# Mutating a minibinder against a bL25 beta domain protein

The target is the large ribosomal subunit protein bL25 beta domain-containing protein from Chloroflexota.

Target sequence, possibly one domain of the protein: MSMRERLNVKVPLRFVGEAPGVKVEGGVLLHLLDALEIECEAGDIPEYIEVDVSPLTEIDALLHAEDVPLPEKFTLITDPKEGVAKVAATRAEIAEEAEEAAAAAPEEQATQGTQETAGE

Starting minibinder, 82 residues: SYAEMRRELEQFKGALRRLRRAFRNMKDLGLVTEEDKRMLEEWFEKADYWIERADTQPLSEVLRQIGEQVQKIIALIRRILQ

In silico complex, binder last:
Amino acid sequence: MSMRERLNVKVPLRFVGEAPGVKVEGGVLLHLLDALEIECEAGDIPEYIEVDVSPLTEIDALLHAEDVPLPEKFTLITDPKEGVAKVAATRAEIAEEAEEAAAAAPEEQATQGTQETAGE
Amino acid sequence: SYAEMRRELEQFKGALRRLRRAFRNMKDLGLVTEEDKRMLEEWFEKADYWIERADTQPLSEVLRQIGEQVQKIIALIRRILQ
């Protein structure tokens, strides 16, 4: 096998750092992929690719495959728009936000506060 | 009163912003079926349609239409998160 032969390989991801969206904003970190597929020379196959999650500063922040820094010698094969990691809100936080929206909406029944339409 | 109705319009807009955020987060957690996603998107679109017409249509009708969509959105979100 030539060490200069180019191969497609799946390389494990190693998530590092702390996401402010988790630590500060109370979100949950989702690992959407465990590996990236890259093309590289057989002599250059890495054991893992580090993915720094520190740019994920708020809930809903998403890191795409194209956002993972790769040395020029690697070509990304995984769909560049594929999500790699994300900060999501918890189910309880989503439910609380929905209930706050319901309470903030005019009169839950959505009436005008008059009898003009007979809000039956 | 007209002033009260304008205040209600702003309250609906605020509620809709919160509901959109909830919907986005539900999608992120994989809690929304494709059918429910399609229904929610339709109701949000209808709400926006009437918001855009708040200055050209009777405000009481605008509020009634927005309220109907908001009620549907809330009910479905509650059911999904139950």
């Amino acid at each position: 096998m030539s060490m200069r032969e180019r191969l497609n390989v799946k390389v494990p991801l190693r998530f590092v750092g702390e996401a402010p969206g988790v630590k500060v904003e109370g979100g949950v970190l989702l690992h959407l992929l465990d590996a990236l597929e890259i093309e590289c020379e057989a002599g250059d196959i890495p054991e893992y690719i580090e993915v720094d999650v520190s740019p994920l500063t708020e809930i809903d922040a998403l890191l795409h495959a194209e956002d993972v820094p790769l040395p020029e010698k690697f070509t990304l094969i995984t769909d560049p728009k594929e999500g790699v990691a994300k900060v999501a809100a918890t189910r309880a936080e989503i439910a609380e936000e929905a209930e706050e929206a319901a309470a903030a909406a005019p009169e839950e029944q959505a009436t005008q506060g008059t009898q003009e339409t007979a809000g039956e | 009163s007209y002033a009260e109705m304008r205040r209600e319009l702003e309250q609906f807009k605020g509620a809709l912003r919160r509901l959109r955020r909830a919907f986005r987060n539900m999608k992120d957690l994989g809690l929304v079926t494709e059918e429910d996603k399609r229904m929610l998107e339709e109701w949000f679109e209808k709400a926006d349609y009437w918001i855009e017409r708040a200055d050209t249509q009777p405000l009481s009708e605008v509020l009634r239409q927005i309220g109907e969509q908001v009620q549907k959105i809330i009910a479905l979100i509650r059911r999904i998160l139950q």

Every structure and every change in binding described here is a computed prediction, not a measurement.

Does predicted binding survive p.Arg24Asn in the binder intact? Result: Yes, essentially intact. Arg24, on the binder's first helix, forms a salt bridge with the target's Asp60, while the shorter, neutral asparagine makes no lasting contact. That bridge seems dispensable here. The starting design remains the parent sequence, the best design so far and the one from which the next mutant is made.

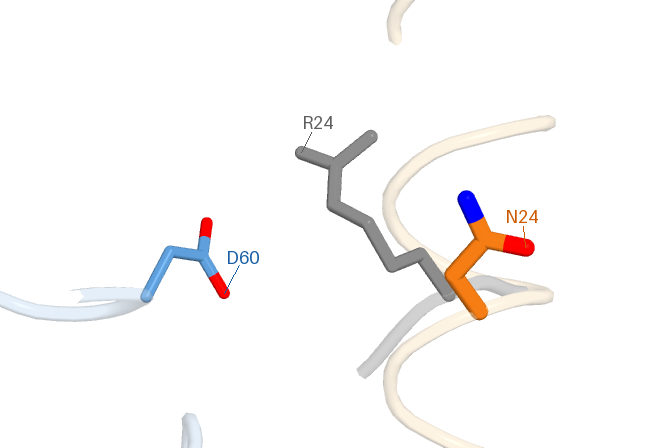
Binder mutation p.Arg24Asn beside target Asp60, with the old side chain in gray, the new one in orange and the target residue in blue. In every panel, a dashed line is a polar contact in that particular model; a bond that most other predictions lack is treated as absent in the text.

Is the p.Asn25Asp mutant predicted to bind the target more strongly? Result: No, it appears comparable. Binder Asn25, on helix 1, rests against the target's Ala89 and Ile94. Aspartate keeps only Ile94 and brings a negative charge near target Asp60. Meanwhile, binder Ala15 leaves target Ala101, and binder Asp28 no longer sits close to Asp60, so one repulsion may simply replace another. The parent sequence stays.

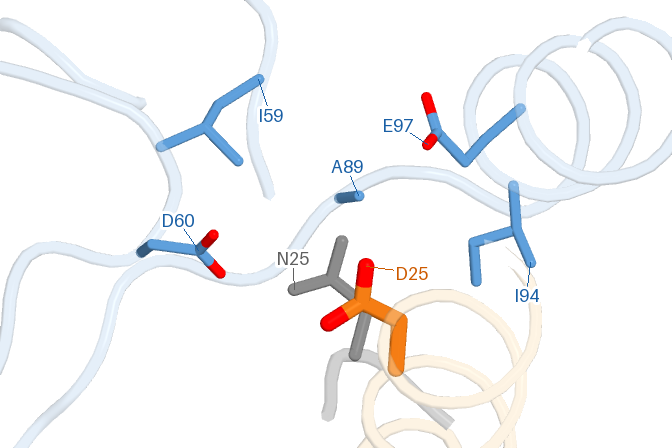
Binder mutation p.Asn25Asp with target Ile59, Asp60, Ala89, Ile94 and Glu97.

Following p.Glu8Leu, how does the binder compare with the parent sequence? Result: It is predicted to bind comparably. Glutamate and leucine both lie against the target's Pro106 from this spot early in helix 1, and binder Ala15 again loses touch with target Ala101. A more hydrophobic neighbor seems to offer the proline little, and the mutation is dropped.

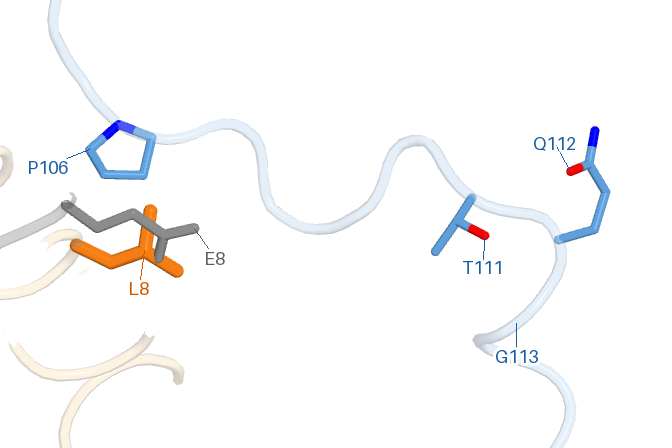
Binder mutation p.Glu8Leu with target Pro106, Thr111, Gln112 and Gly113.

Is p.Leu81Trp likely to harm binding? Result: Yes, the predicted harm is large. Leu81, on the binder's third helix, nestles against Ile94 and Ala95 of a target helix. With tryptophan, the binder cannot be placed reliably on the target. The bulky ring probably does not fit where leucine does, and Leu81 is retained.

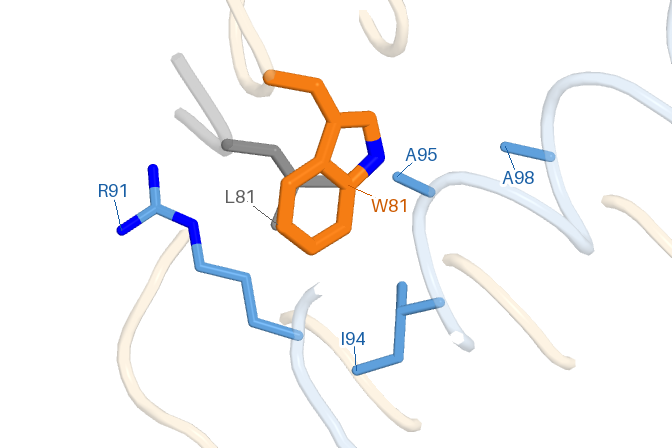
Binder mutation p.Leu81Trp with target Arg91, Ile94, Ala95 and Ala98.

Does modelled binding survive p.Gln11Ala intact? Result: Yes, it is about the same. Binder Gln11, on helix 1, touches the target's Pro106, and alanine does too. The glutamine's amide therefore appears to contribute little. With nothing gained, the parent sequence is unchanged.

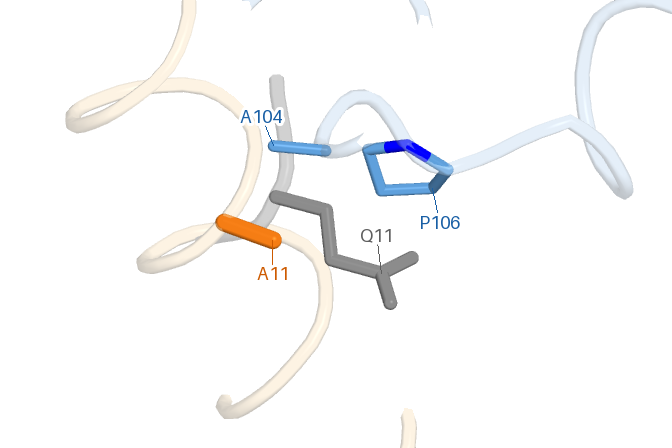
Binder mutation p.Gln11Ala with target Ala104 and Pro106.

Is the p.Leu19Phe mutant predicted to bind more strongly? Result: Yes, it appears to bind more strongly. Binder Leu19, midway along helix 1, meets the target's Ala101, and phenylalanine extends to Ala102 as well. Alanines leave a shallow, nonpolar surface on a helix, which a broad ring plausibly covers better.

Other contacts adjust and may contribute. Binder Arg18 gains a salt bridge to target Glu97 as binder Arg21 loses its own, and binder Leu29 reaches target Arg91. The binder's Ala15 and Asn25 part from the target's Ala101 and Ala89, respectively. This mutant becomes the parent sequence.

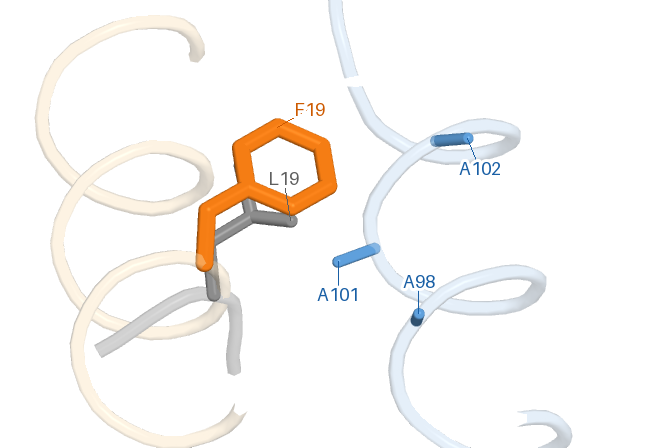
Binder mutation p.Leu19Phe with target Ala98, Ala101 and Ala102.

Following p.Ile80Phe, how does the binder compare with the new parent sequence? Result: It is predicted to bind far worse. Binder Ile80, near the end of helix 3, makes a backbone hydrogen bond to the target's Arg91, and the mutant has no trustworthy bound arrangement. Phenylalanine has the same backbone, so that bond alone does not explain the loss. The ring may disturb the binder's own packing. Ile80 stays.

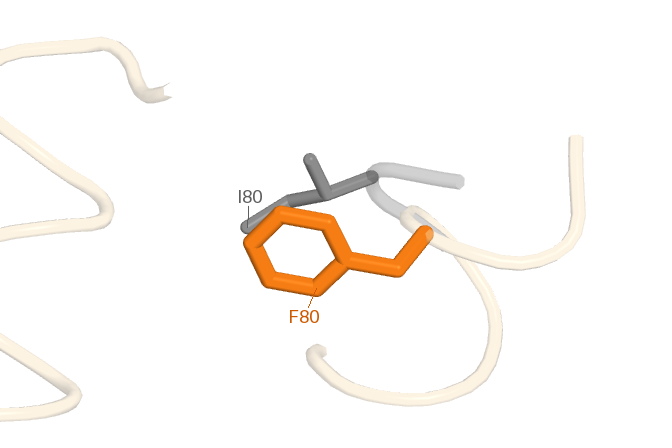
Binder mutation p.Ile80Phe laid onto the parent sequence's pose, with no target residue near enough to draw.

Is p.Asn25Ser likely to be harmful to binding? Result: No, it is predicted to be neutral. In the current parent sequence, binder Asn25 leans on the target's Ile94, and serine preserves that contact. One small polar side chain seems to serve as well as the other, so the mutation is not carried forward.

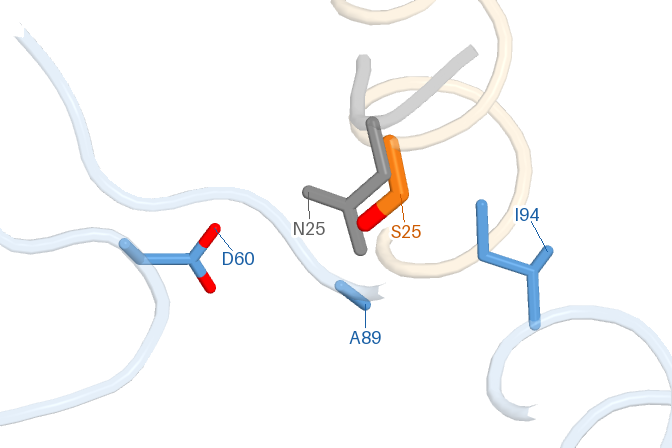
Binder mutation p.Asn25Ser with target Asp60, Ala89 and Ile94.

Does binding come through p.Asp28Glu intact? Result: No, it is predicted to weaken. Binder Asp28, late in helix 1, lies against the target's Lys86 and forms a salt bridge with it, despite the like charge of target Asp60 nearby. Glutamate holds no stable contact, and the binder shifts on the target. Since the charge is unchanged, the extra length is the likely problem. Asp28 is kept.

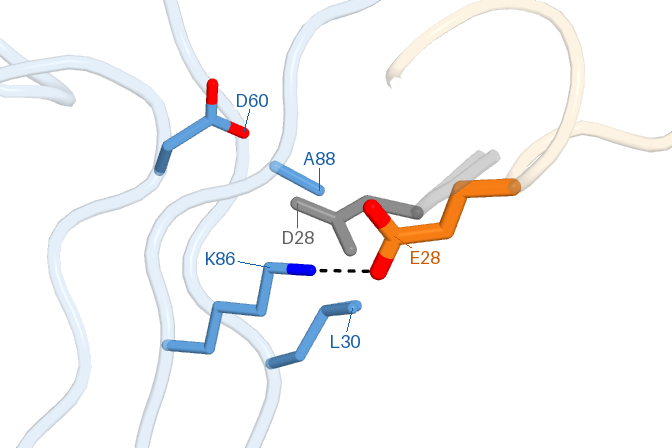
Binder mutation p.Asp28Glu with target Leu30, Asp60, Lys86 and Ala88.

Is the p.Gln11Ile mutant expected to bind more strongly? Result: No, it appears comparable. Isoleucine sits against the target's Pro106 just as glutamine does, while binder Arg18 loses its packing against target Glu100. As with alanine, the choice of side chain at binder position 11 seems to matter little, and the parent sequence stands.

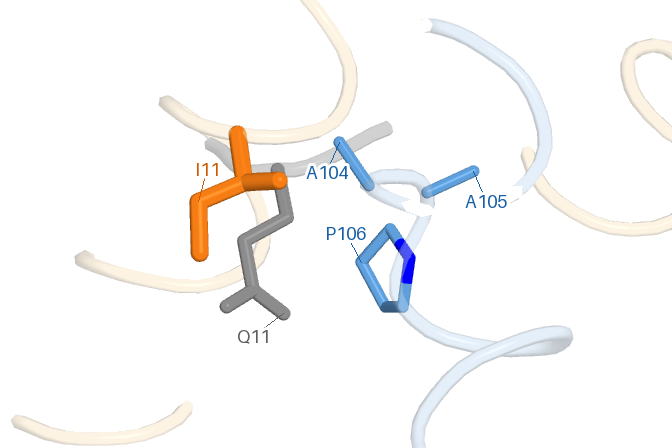
Binder mutation p.Gln11Ile with target Ala104, Ala105 and Pro106.

After p.Phe12Asp, how does binding compare with that of the parent sequence? Result: It is computed to be far worse. Both residues touch the target's Pro106 from helix 1, so the local contact does not explain the drop. Farther away, the binder's Leu29 and Gln82 let go of target Arg91, while binder Phe19 gains target Ala98 and binder Arg21 pairs with target Glu97. Swapping a large hydrophobic ring for a small charged group may unsettle the binder's fold or its seating. Phe12 remains.

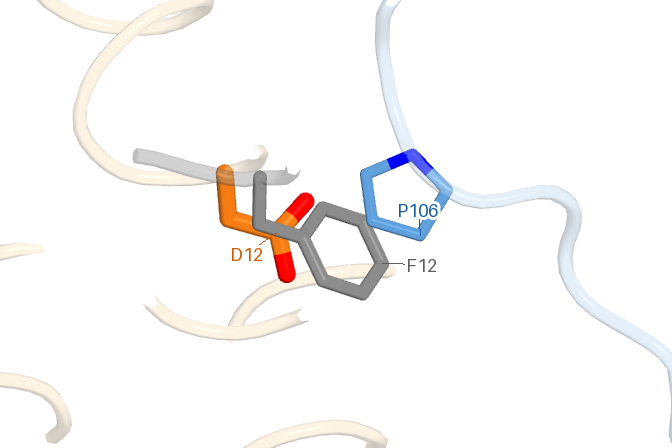
Binder mutation p.Phe12Asp with target Pro106.

Is p.Leu63Ala likely to harm binding? Result: No, the expected effect is neutral. Binder position 63, on helix 3, has no persistent contact with the target as either leucine or alanine. Binder Leu29 loses its contact with target Arg91, apparently at little cost. The parent sequence is unchanged.

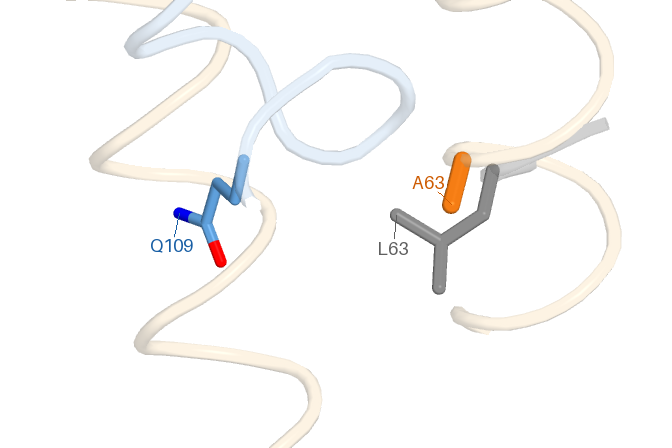
Binder mutation p.Leu63Ala with target Gln109.

Does binding survive p.Phe19Lys intact? Result: No, it is predicted to weaken sharply. Binder Phe19 covers the target's Ala101 and Ala102, and with lysine no convincing complex emerges. Those alanines' methyl groups cannot compensate for a buried charge. Together with the step up from leucine, this suggests a site that rewards broad hydrophobic coverage. Phe19 stays.

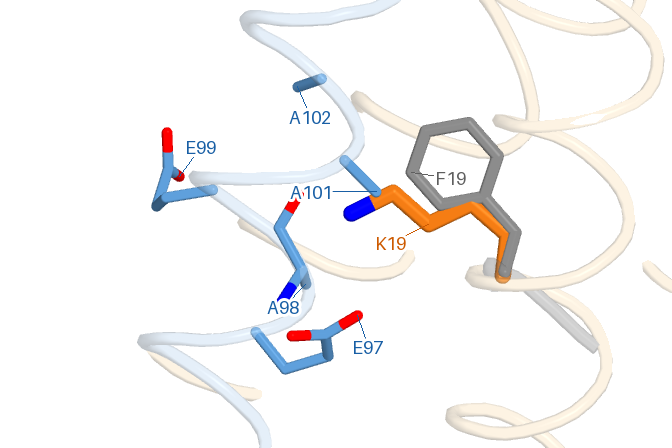
Binder mutation p.Phe19Lys laid onto the parent sequence's pose, with target Glu97, Ala98, Glu99, Ala101 and Ala102.

Is the p.Arg18Gln mutant predicted to bind more strongly? Result: No, it appears to bind more weakly. Binder Arg18, on helix 1, forms salt bridges with the target's Glu97 and Glu100 and lies along Glu100 and Ala101. Glutamine keeps only Ala101. Binder Arg21 takes over the bridge to Glu97, and binder Leu29 slips off target Arg91. This acidic stretch of the target helix seems to favor a long, positive partner, so Arg18 is retained.

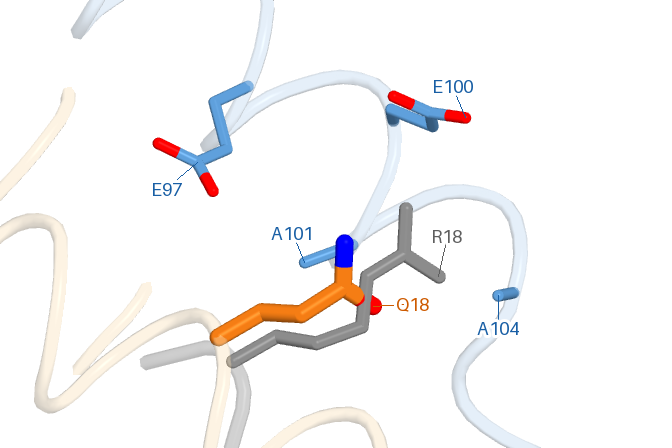
Binder mutation p.Arg18Gln with target Glu97, Glu100, Ala101 and Ala104.

Following p.Leu29Met, how does the binder compare with the parent sequence? Result: It is predicted to bind worse. Binder Leu29, at the end of helix 1, tucks against the target's Thr90, Arg91 and Ile94. Methionine only grazes the target's Leu30, Ala89, Arg91 and Ile94. Both side chains are hydrophobic, so leucine's branched shape probably fills this spot better than a slender, flexible chain. The mutation is discarded.

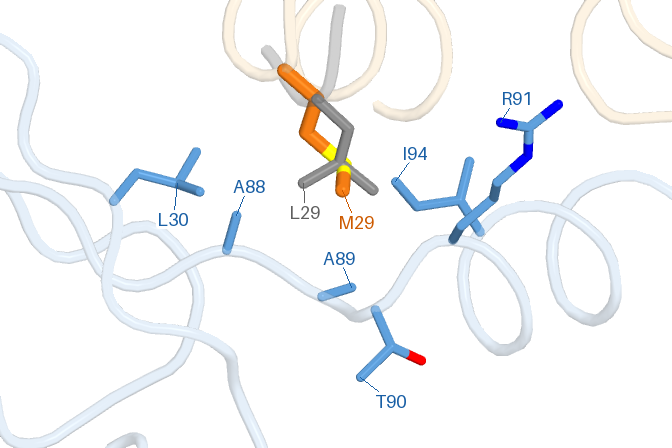
Binder mutation p.Leu29Met with target Leu30, Ala88, Ala89, Thr90, Arg91 and Ile94.

Is p.Leu31Arg likely to be harmful to binding? Result: Yes, it is predicted to be very harmful. Binder Leu31, in the loop after helix 1, rests on the target's Arg91, and the mutant's position on the target is uncertain. Leucine can lie along an arginine's hydrocarbon stem, whereas another arginine would probably repel it. Leu31 is kept.

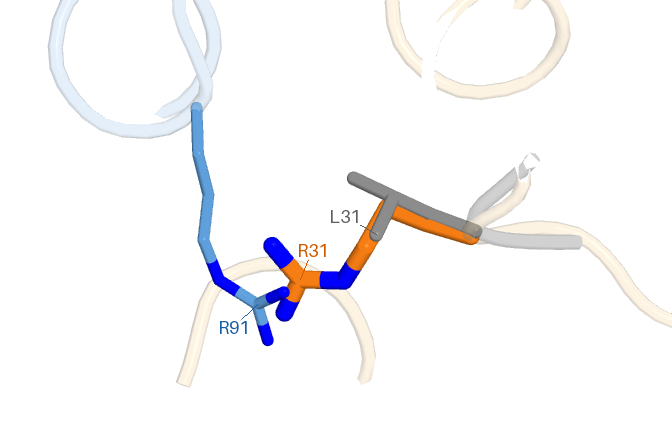
Binder mutation p.Leu31Arg laid onto the parent sequence's pose, with target Arg91.

Does predicted binding survive p.Asn25Arg intact? Result: Yes, and it improves. Where binder Asn25 touches only the target's Ile94, arginine also lies against target Ala89 and forms a salt bridge with target Asp60. Elsewhere, binder Arg21 regains its bridge to target Glu97, while the binder's Met26 and Leu29 lose the target's Ile94 and Thr90, respectively.

Serine and even aspartate make little difference at this position, so charge alone is unlikely to be the whole story. Arginine probably helps by combining a positive tip with the length to reach Asp60 and pack along the way. This mutant, which also carries Phe19, becomes the parent sequence.

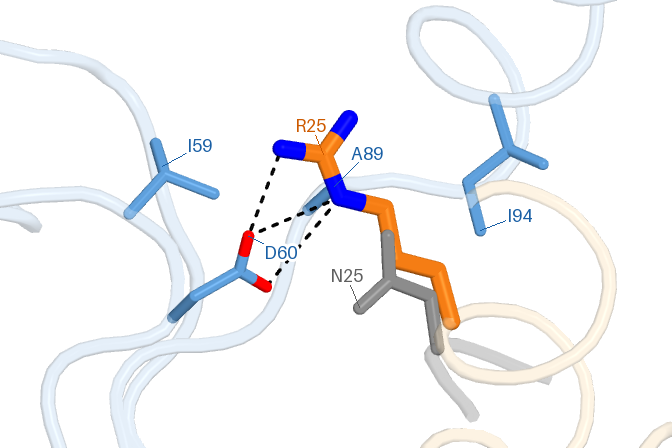
Binder mutation p.Asn25Arg with target Ile59, Asp60, Ala89 and Ile94.

On this new parent sequence, is p.Gln11Ile predicted to strengthen binding? Result: No, it again appears comparable. Glutamine and isoleucine both meet the target's Pro106, and no other contact changes. Binder position 11 seems just as tolerant with Arg25 present, and glutamine stays.

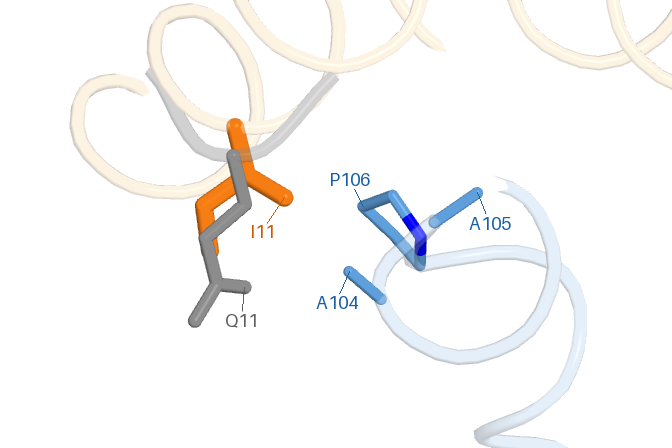
Binder mutation p.Gln11Ile with target Ala104, Ala105 and Pro106.

Following p.Asp28Trp, how does the binder compare with the parent sequence? Result: It is predicted to bind far worse. Tryptophan touches the target's Leu32 and Lys86 and removes the like charge near target Asp60, but it gives up the salt bridge to Lys86. Binder Leu29 also loses target Arg91. Glutamate and tryptophan are both larger than aspartate and both lose that bridge, which suggests that a short acid suits this site. The mutation is not kept.

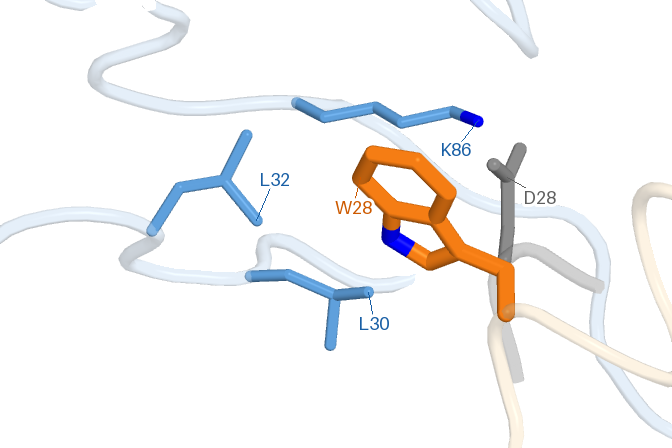
Binder mutation p.Asp28Trp with target Leu30, Leu32 and Lys86.

The best design overall is p.Leu19Phe/p.Asn25Arg. It is predicted to bind far better than the starting design, and its interface is modelled with confidence.

Final sequence: SYAEMRRELEQFKGALRRFRRAFRRMKDLGLVTEEDKRMLEEWFEKADYWIERADTQPLSEVLRQIGEQVQKIIALIRRILQ

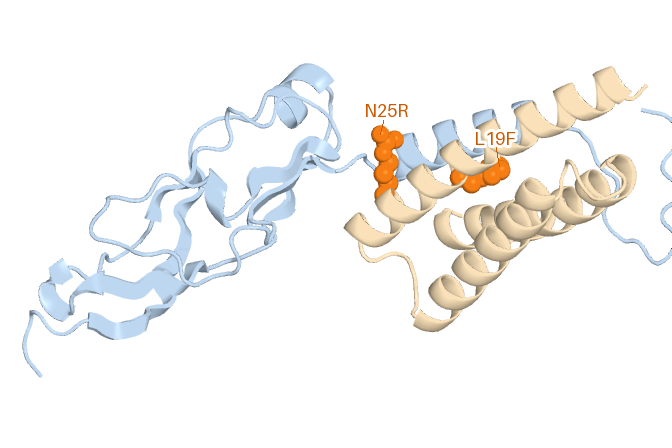
The whole final complex, with the target in pale blue, the binder in pale orange and the side chains from p.Leu19Phe/p.Asn25Arg as orange spheres.

The predictions favor a binder that lays well-fitted hydrophobic side chains along the target helix from Arg91 to Ala102. That means phenylalanine at binder position 19, over target Ala101 and Ala102, and leucines at binder positions 29, 31 and 81, around target Arg91, Ile94 and Ala95. They also favor keeping the binder's Phe12 and Ile80, though each is tested with only one replacement and may matter partly through the binder's own fold.

Around that core, the predictions favor complementary charges of suitable length: arginine at binder position 18 by target Glu97 and Glu100, arginine at 25 for target Asp60, and aspartate at 28 for target Lys86. Binder positions 8, 11, 24 and 63 tolerate the replacements tried but gain nothing from them.

The changes to avoid, on these predictions, are putting a charge at the binder's hydrophobic positions 12, 19 or 31, adding aromatic bulk at 28, 80 or 81, and removing the charge at 18. Even conservative swaps, glutamate at 28 and methionine at 29, weaken modelled binding, so this target appears to select for a side chain's shape as well as its chemistry.